Client: Which surface of the target does this nanobody cover? The target is a DUF4829 domain-containing protein from Bacillaceae.

Target: MSEEELKSYELFGKEYDTNYLKGFSPEKIILIYIHSAVIDDIEAIYSLTYIDGELPDFDTFKEKYYKNLNISNLEIALDFRYYDSIKIKQEDSNGILVELMVNYGRYTVSTLMGLKKENDIWKIELSDLFKK

Starting nanobody: QVQLQESGGGLVQAGGSLRLSCAASGNISSNDSMGWYRQAPGKEREFVAGILWEIFFSYADSVKGRFTISRDNAKNTVYLQMNSLKPEDTAVYYCAVARSGWEMRRGVPDYWGQGTQVTVSS

Consultant: It covers a target strand around Tyr107 to Leu112, which pairs with the binder's CDR2 backbone, and a helix bearing acidic Glu75 and Asp79 beside hydrophobic Ile76 and Phe80. Numbering is sequential along each chain, not an antibody scheme. All structures and binding outcomes here are computed, not measured.

Client: Binder Phe57 and Tyr59 pair with that strand, and Arg105 forms salt bridges to both acids. What is the expected binding outcome of F57Y, Y59F and R105K?

Consultant: Probably greatly diminished binding. No reliable complex emerges, so I can't tell which of these conservative changes is responsible.

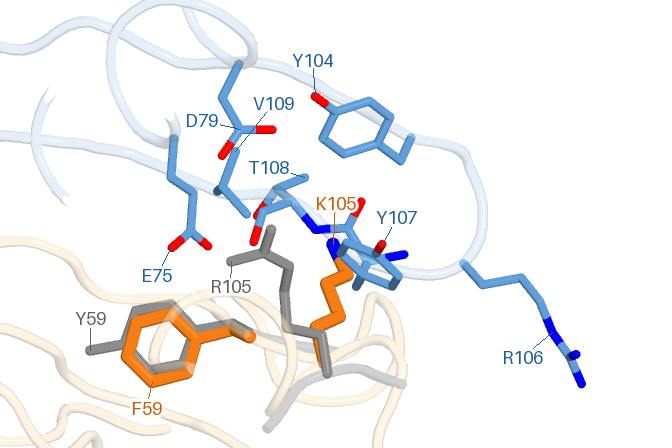
R105K and Y59F laid onto the earlier pose near target Glu75, Asp79 and Thr108, with old side chains gray, new ones orange and target residues blue. The close-ups each come from a single predicted structure, whose polar contacts are dashed; the description keeps to bonds found in a majority of the models.

Client: Binder Ile55 contacts target Thr111 and Leu112, while Trp102 lies against Glu75. Is the I55A, W102R mutant worse at binding than the running best?

Consultant: No, it's predicted to be far better, and both changes stay. Ala55 keeps the backbone pairing with Leu112, while Arg102 only grazes the helix. Binder Glu103 replaces Gly101 in bonding to Glu75. A positive charge may suit this acidic patch, but neither change can be credited alone.

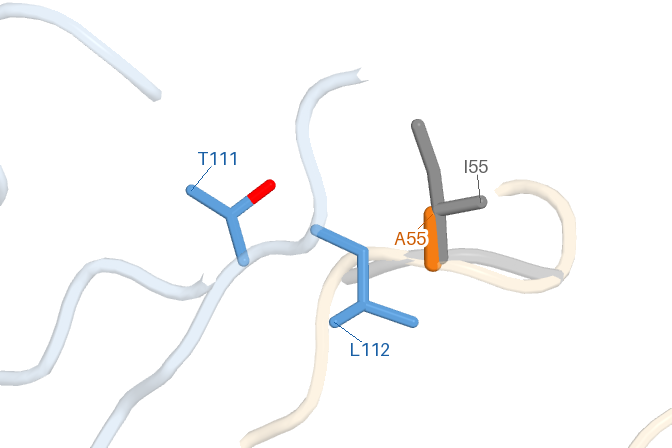
I55A beside target Thr111 and Leu112.

Client: Binder Ser58 rests on target Val109, Gly101 skims the helix, and binder Arg106 pairs with both acids. I'd welcome your opinion on whether S58A, G101L and R106Q push affinity up or down.

Consultant: Up, by prediction, making this the running best. Leu101's backbone bonds to target Glu75, Gln106 bonds to and lies against target Tyr107, and Ala58 makes little contact. Binder Trp53, Ala55 and Arg102 gain contacts as Glu103 lets go. The benefit may come from the loops resettling together.

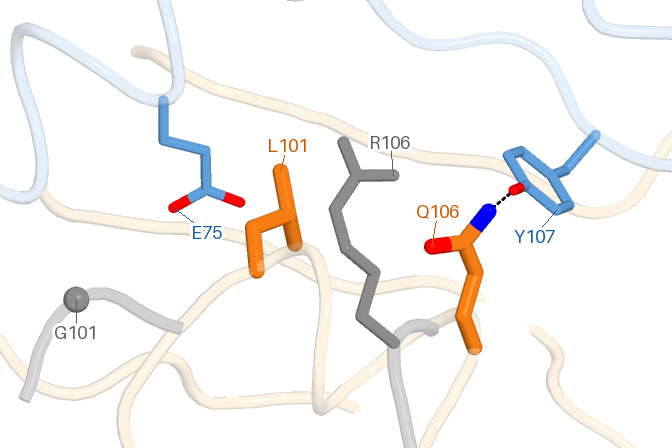
R106Q and G101L near target Glu75 and Tyr107, with the old binder laid onto the new pose.

Client: Binder Leu52 only brushes target Ser72 and Glu75. What happens to binding if we go with L52N?

Consultant: Predicted binding gets weaker, so leucine stays. Asn52 hardly reaches Ser72, and despite gains elsewhere in CDR2, binder Trp53 comes away from target Ser72 and Ile76. Leucine may help position its neighbor.

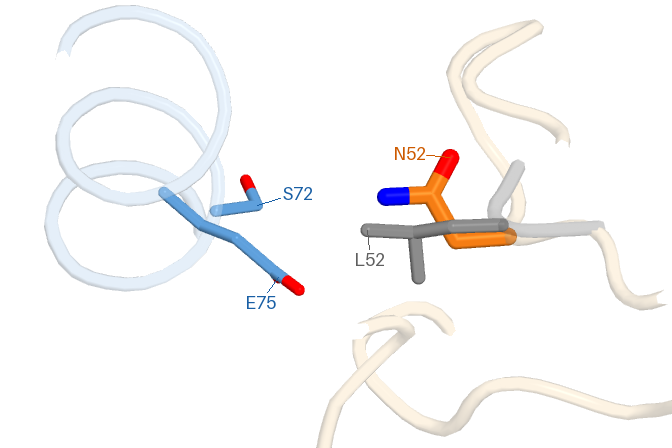
L52N near target Ser72 and Glu75.

Client: Binder Phe57 pairs backbones with target Ser110 and leans on Leu112. What outcome should we expect from F57L?

Consultant: Probably unchanged binding, and the running best stands. Leu57 gives up the Leu112 contact but keeps the backbone bond, suggesting that the ring is dispensable.

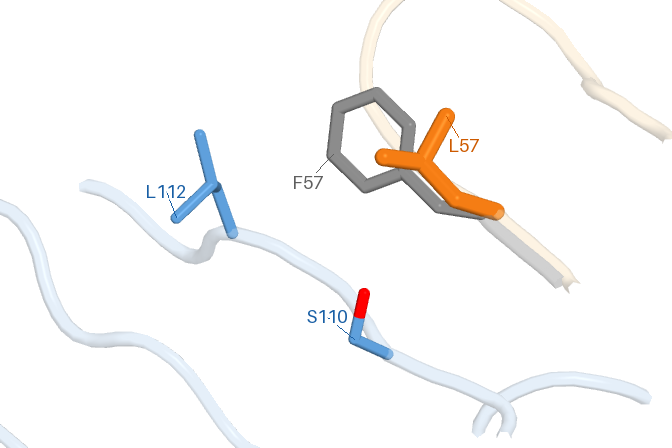
F57L beside target Ser110 and Leu112.

Client: Binder Leu52 and Ser100 graze target Glu75, and Tyr59 pairs with Thr108. Does the L52W, Y59T, S100D mutant bind worse than the running best?

Consultant: Yes, far worse in the prediction. Trp52 meets Glu75, Thr59 keeps the pairing, and Asp100 finds no stable partner. Binder Asn31 loses its bond to target Asn68, and Trp53 and Phe56 each lose a helix contact. A poorer fit on the helix is plausible, though the changes can't be separated.

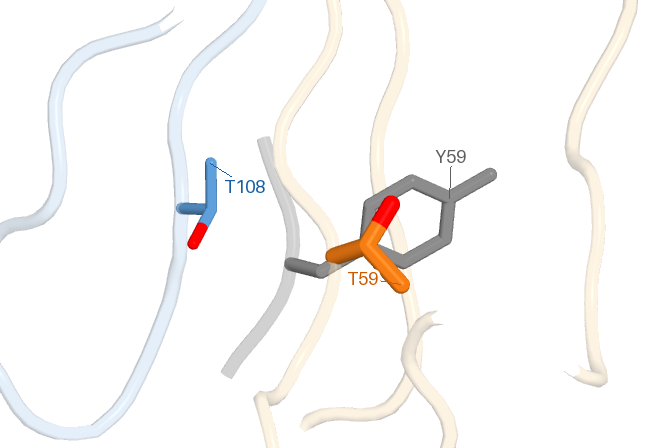
Y59T beside target Thr108.

Client: Binder Ala55 bonds through its backbone to target Thr111 and Leu112, as Phe57 does to Ser110. Would A55I with F57Q push affinity up or down?

Consultant: Sharply down, as modelled, with no dependable pose to explain why. Isoleucine is accommodated in the starting design, so I wouldn't blame its bulk alone.

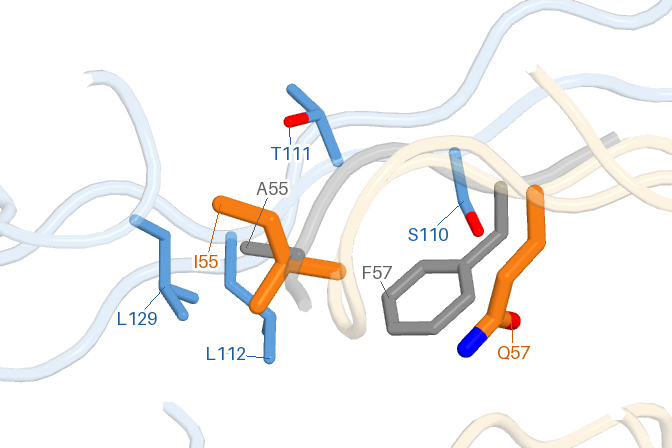
A55I and F57Q near target Ser110, Thr111, Leu112 and Leu129.

Client: Binder Leu101 bonds to target Glu75, and Gln106 to target Tyr107. What happens if we go with L101R and Q106F?

Consultant: Binding is expected to get much weaker. Phenylalanine can't make glutamine's side-chain hydrogen bonds, but the binder's placement is too uncertain to establish a cause.

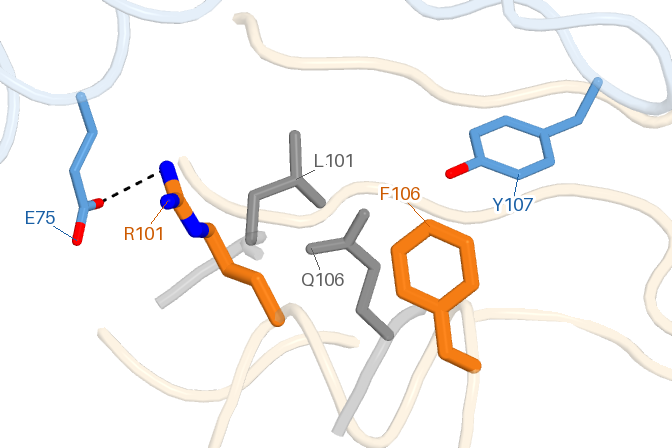
L101R and Q106F near target Glu75 and Tyr107.

Client: Binder Phe57 leans on target Leu112, Arg102's backbone bonds to Glu75, and Arg105 pairs with Asp79. What is the expected outcome of F57L, R102M and R105K?

Consultant: Probably diminished binding. Leu57 and Met102 keep their backbone bonds and Lys105 reaches both acids, but binder Asn31 and Ala55 each lose a hydrogen bond. Since F57L alone is neutral, losing one or both arginines is the likelier cause.

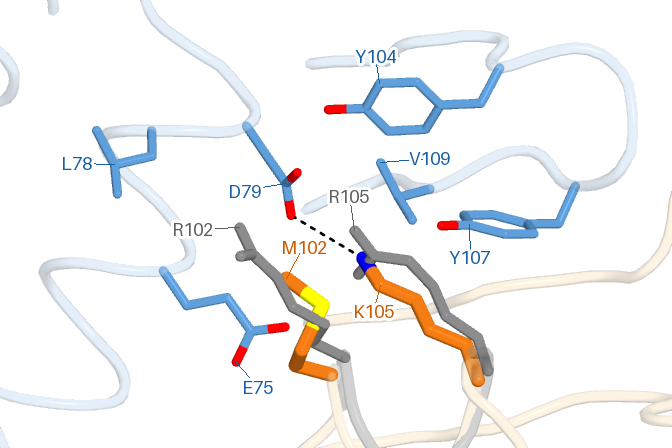
R105K and R102M near target Glu75, Asp79, Tyr107 and Val109.

Client: Binder Phe56 nestles against target Glu75, Ile76 and Phe80. Is the F56L mutant worse than the running best?

Consultant: Yes, its computed binding is far worse. Leu56 keeps Ile76 and Phe80 and adds target Thr111, but leaves Glu75, which also loses its bond to binder Arg102. This site seems to need a broad, flat ring.

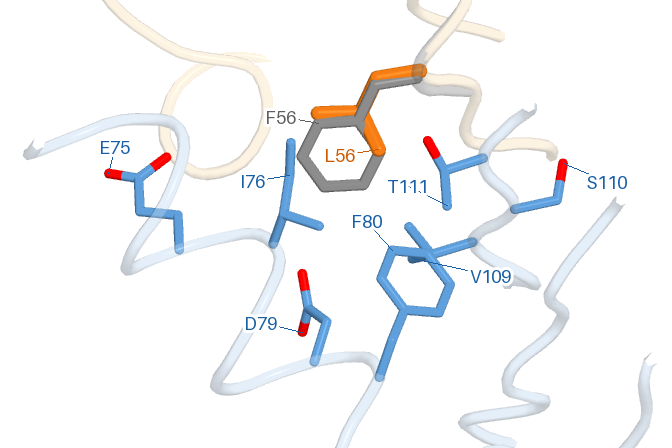
F56L among target Glu75, Ile76, Phe80 and Thr111.

Client: Binder Leu101 holds target Glu75 through its backbone. In your opinion, does L101F move affinity up or down?

Consultant: Far down, according to the prediction. Phe101 loses that bond and merely skims target Glu75 and Val109, while binder Phe56 also slips off Glu75. The larger side chain may displace the loop.

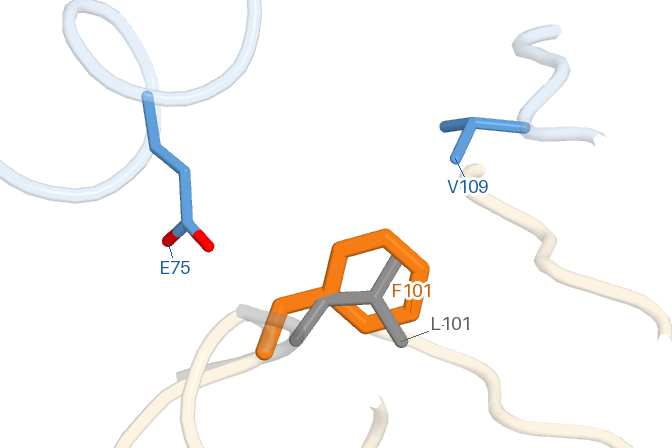
L101F near target Glu75 and Val109.

Client: Binder Tyr59 pairs with target Thr108, and Arg105 bridges to Asp79 while lying across Tyr107 and Val109. What happens with Y59W and R105N?

Consultant: Modelled binding gets much weaker. Trp59 keeps the backbone pairing, but Asn105 retains only Tyr107. The short, neutral side chain probably costs something, though tryptophan may contribute too.

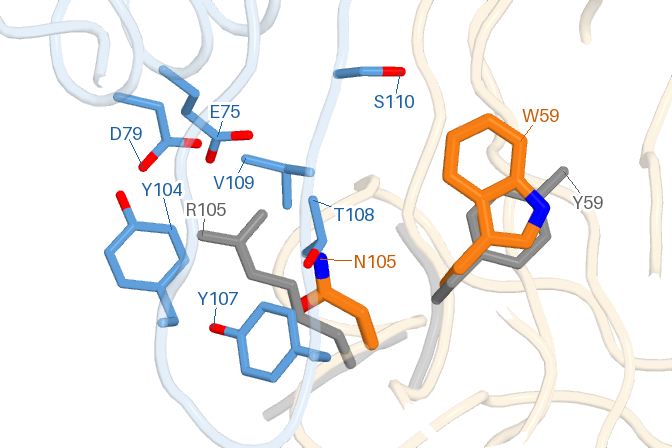
R105N and Y59W near target Asp79, Tyr107, Thr108 and Val109.

Client: Given binder Arg105's salt bridge and strand contacts, what do you expect from R105L alone?

Consultant: Probably diminished binding. Leu105 still touches target Tyr107 but loses Asp79 and Val109. That suggests arginine's charge and reach are useful here.

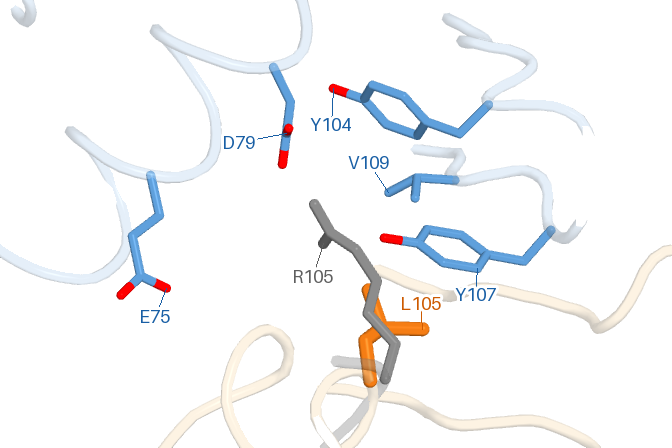
R105L near target Asp79, Tyr107 and Val109.

Client: Binder Leu52 brushes the helix, while the Tyr59 and Arg102 backbones bond to target Thr108 and Glu75. Is the L52D, Y59F, R102Y mutant a worse binder than the running best?

Consultant: Yes, it's predicted to be worse. Both backbone bonds survive, but Asp52 sits close to Glu75 and binder Asn31 loses its bond. Adding an acid and removing a base probably suits this acidic helix poorly.

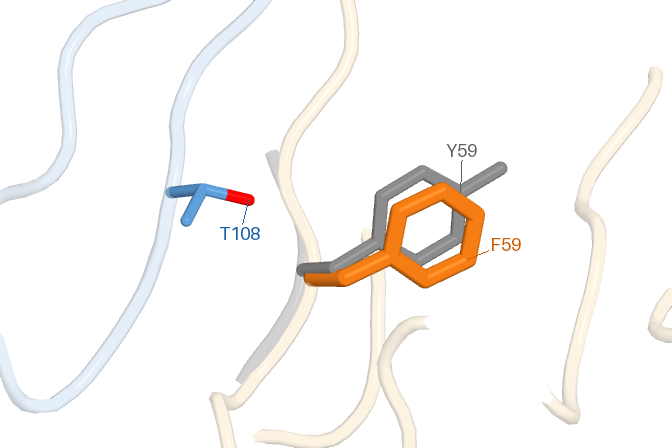
Y59F beside target Thr108.

Client: Binder Phe56 sits against target Glu75, Ile76 and Phe80. Does F56Y push affinity up or down?

Consultant: Up, as computed, and it becomes the running best. Tyr56 keeps those contacts, adds target Val109, and hydrogen-bonds to Glu75 and Asp79. Binder Phe57, Ala58 and Arg102 also gain packing. The ring appears to fill the hydrophobic site while its hydroxyl serves the acidic rim.

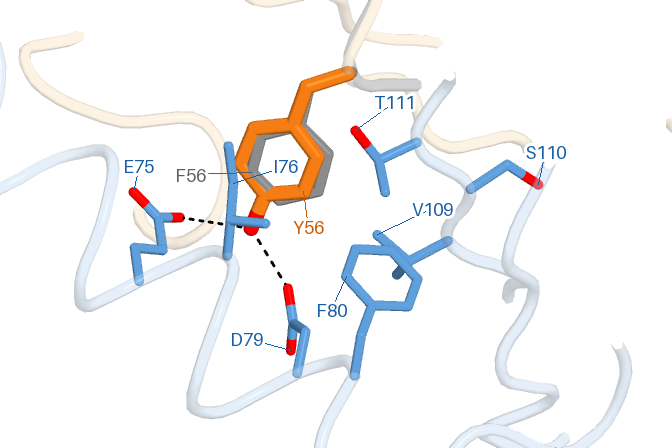
F56Y among target Glu75, Ile76, Asp79, Phe80 and Val109.

Client: With binder Tyr56 engaging both the acids and the hydrophobic patch, what happens if we go with Y56I?

Consultant: Predicted binding gets much weaker. Ile56 keeps only target Ile76 and Phe80, and binder Trp53, Phe57 and Arg102 each lose a contact. As with leucine, hydrophobicity alone seems insufficient.

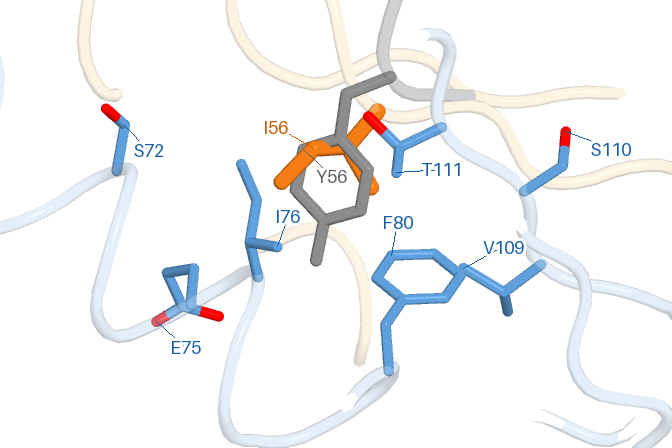
Y56I among target Glu75, Ile76, Phe80 and Val109.

Client: Binder Phe57 pairs with target Ser110 and rests on both it and Leu112. What is the expected outcome of F57K?

Consultant: Probably unchanged binding, so phenylalanine stays. Lys57 keeps only the backbone bond. Binder Ala55 loses its hydrogen bonds and Ala58 its packing, while Tyr56 gains packing against target Asp79 and Thr111, perhaps compensating.

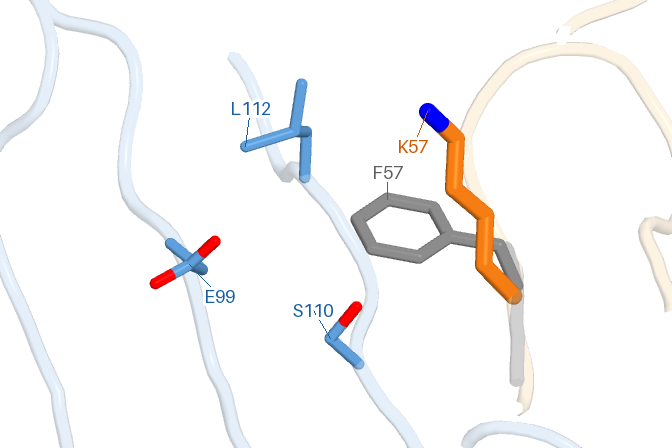
F57K near target Glu99, Ser110 and Leu112.

Client: Which design is best overall?

Consultant: The one carrying I55A, F56Y, S58A, G101L, W102R and R106Q. Its interface is confidently modelled, and it is predicted to bind far better than the start.

Final nanobody: QVQLQESGGGLVQAGGSLRLSCAASGNISSNDSMGWYRQAPGKEREFVAGILWEAYFAYADSVKGRFTISRDNAKNTVYLQMNSLKPEDTAVYYCAVARSLREMRQGVPDYWGQGTQVTVSS

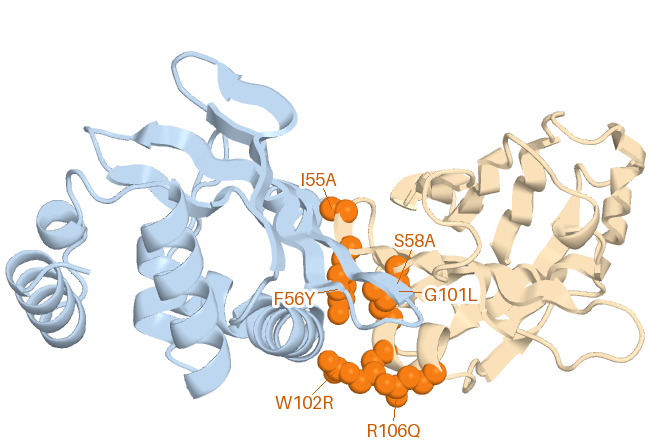
The whole final complex, with the target pale blue, the binder pale orange and side chains that differ from the start as orange spheres.

Client: So what does this target want from a binder?

Consultant: The predictions favor backbone pairing with the target strand through binder positions 55, 57, 59 and 61. Position 57 tolerates leucine or lysine, while changes at 59 appear only in unsuccessful combinations, leaving its needs unclear.

Against the helix, they favor an aromatic ring at binder 56, preferably tyrosine, with Trp53 packed alongside. Arginine at 105 reaches target Asp79 and the strand. Arginine at 102 also reaches Asp79 in the final design, though its support comes from combined changes. Leucine suits binder 52 and 101, perhaps by shaping the loops.

They disfavor aliphatic side chains at 56, asparagine at 52, phenylalanine at 101, shorter neutral residues at 105 and, more tentatively, added negative charge near target Glu75.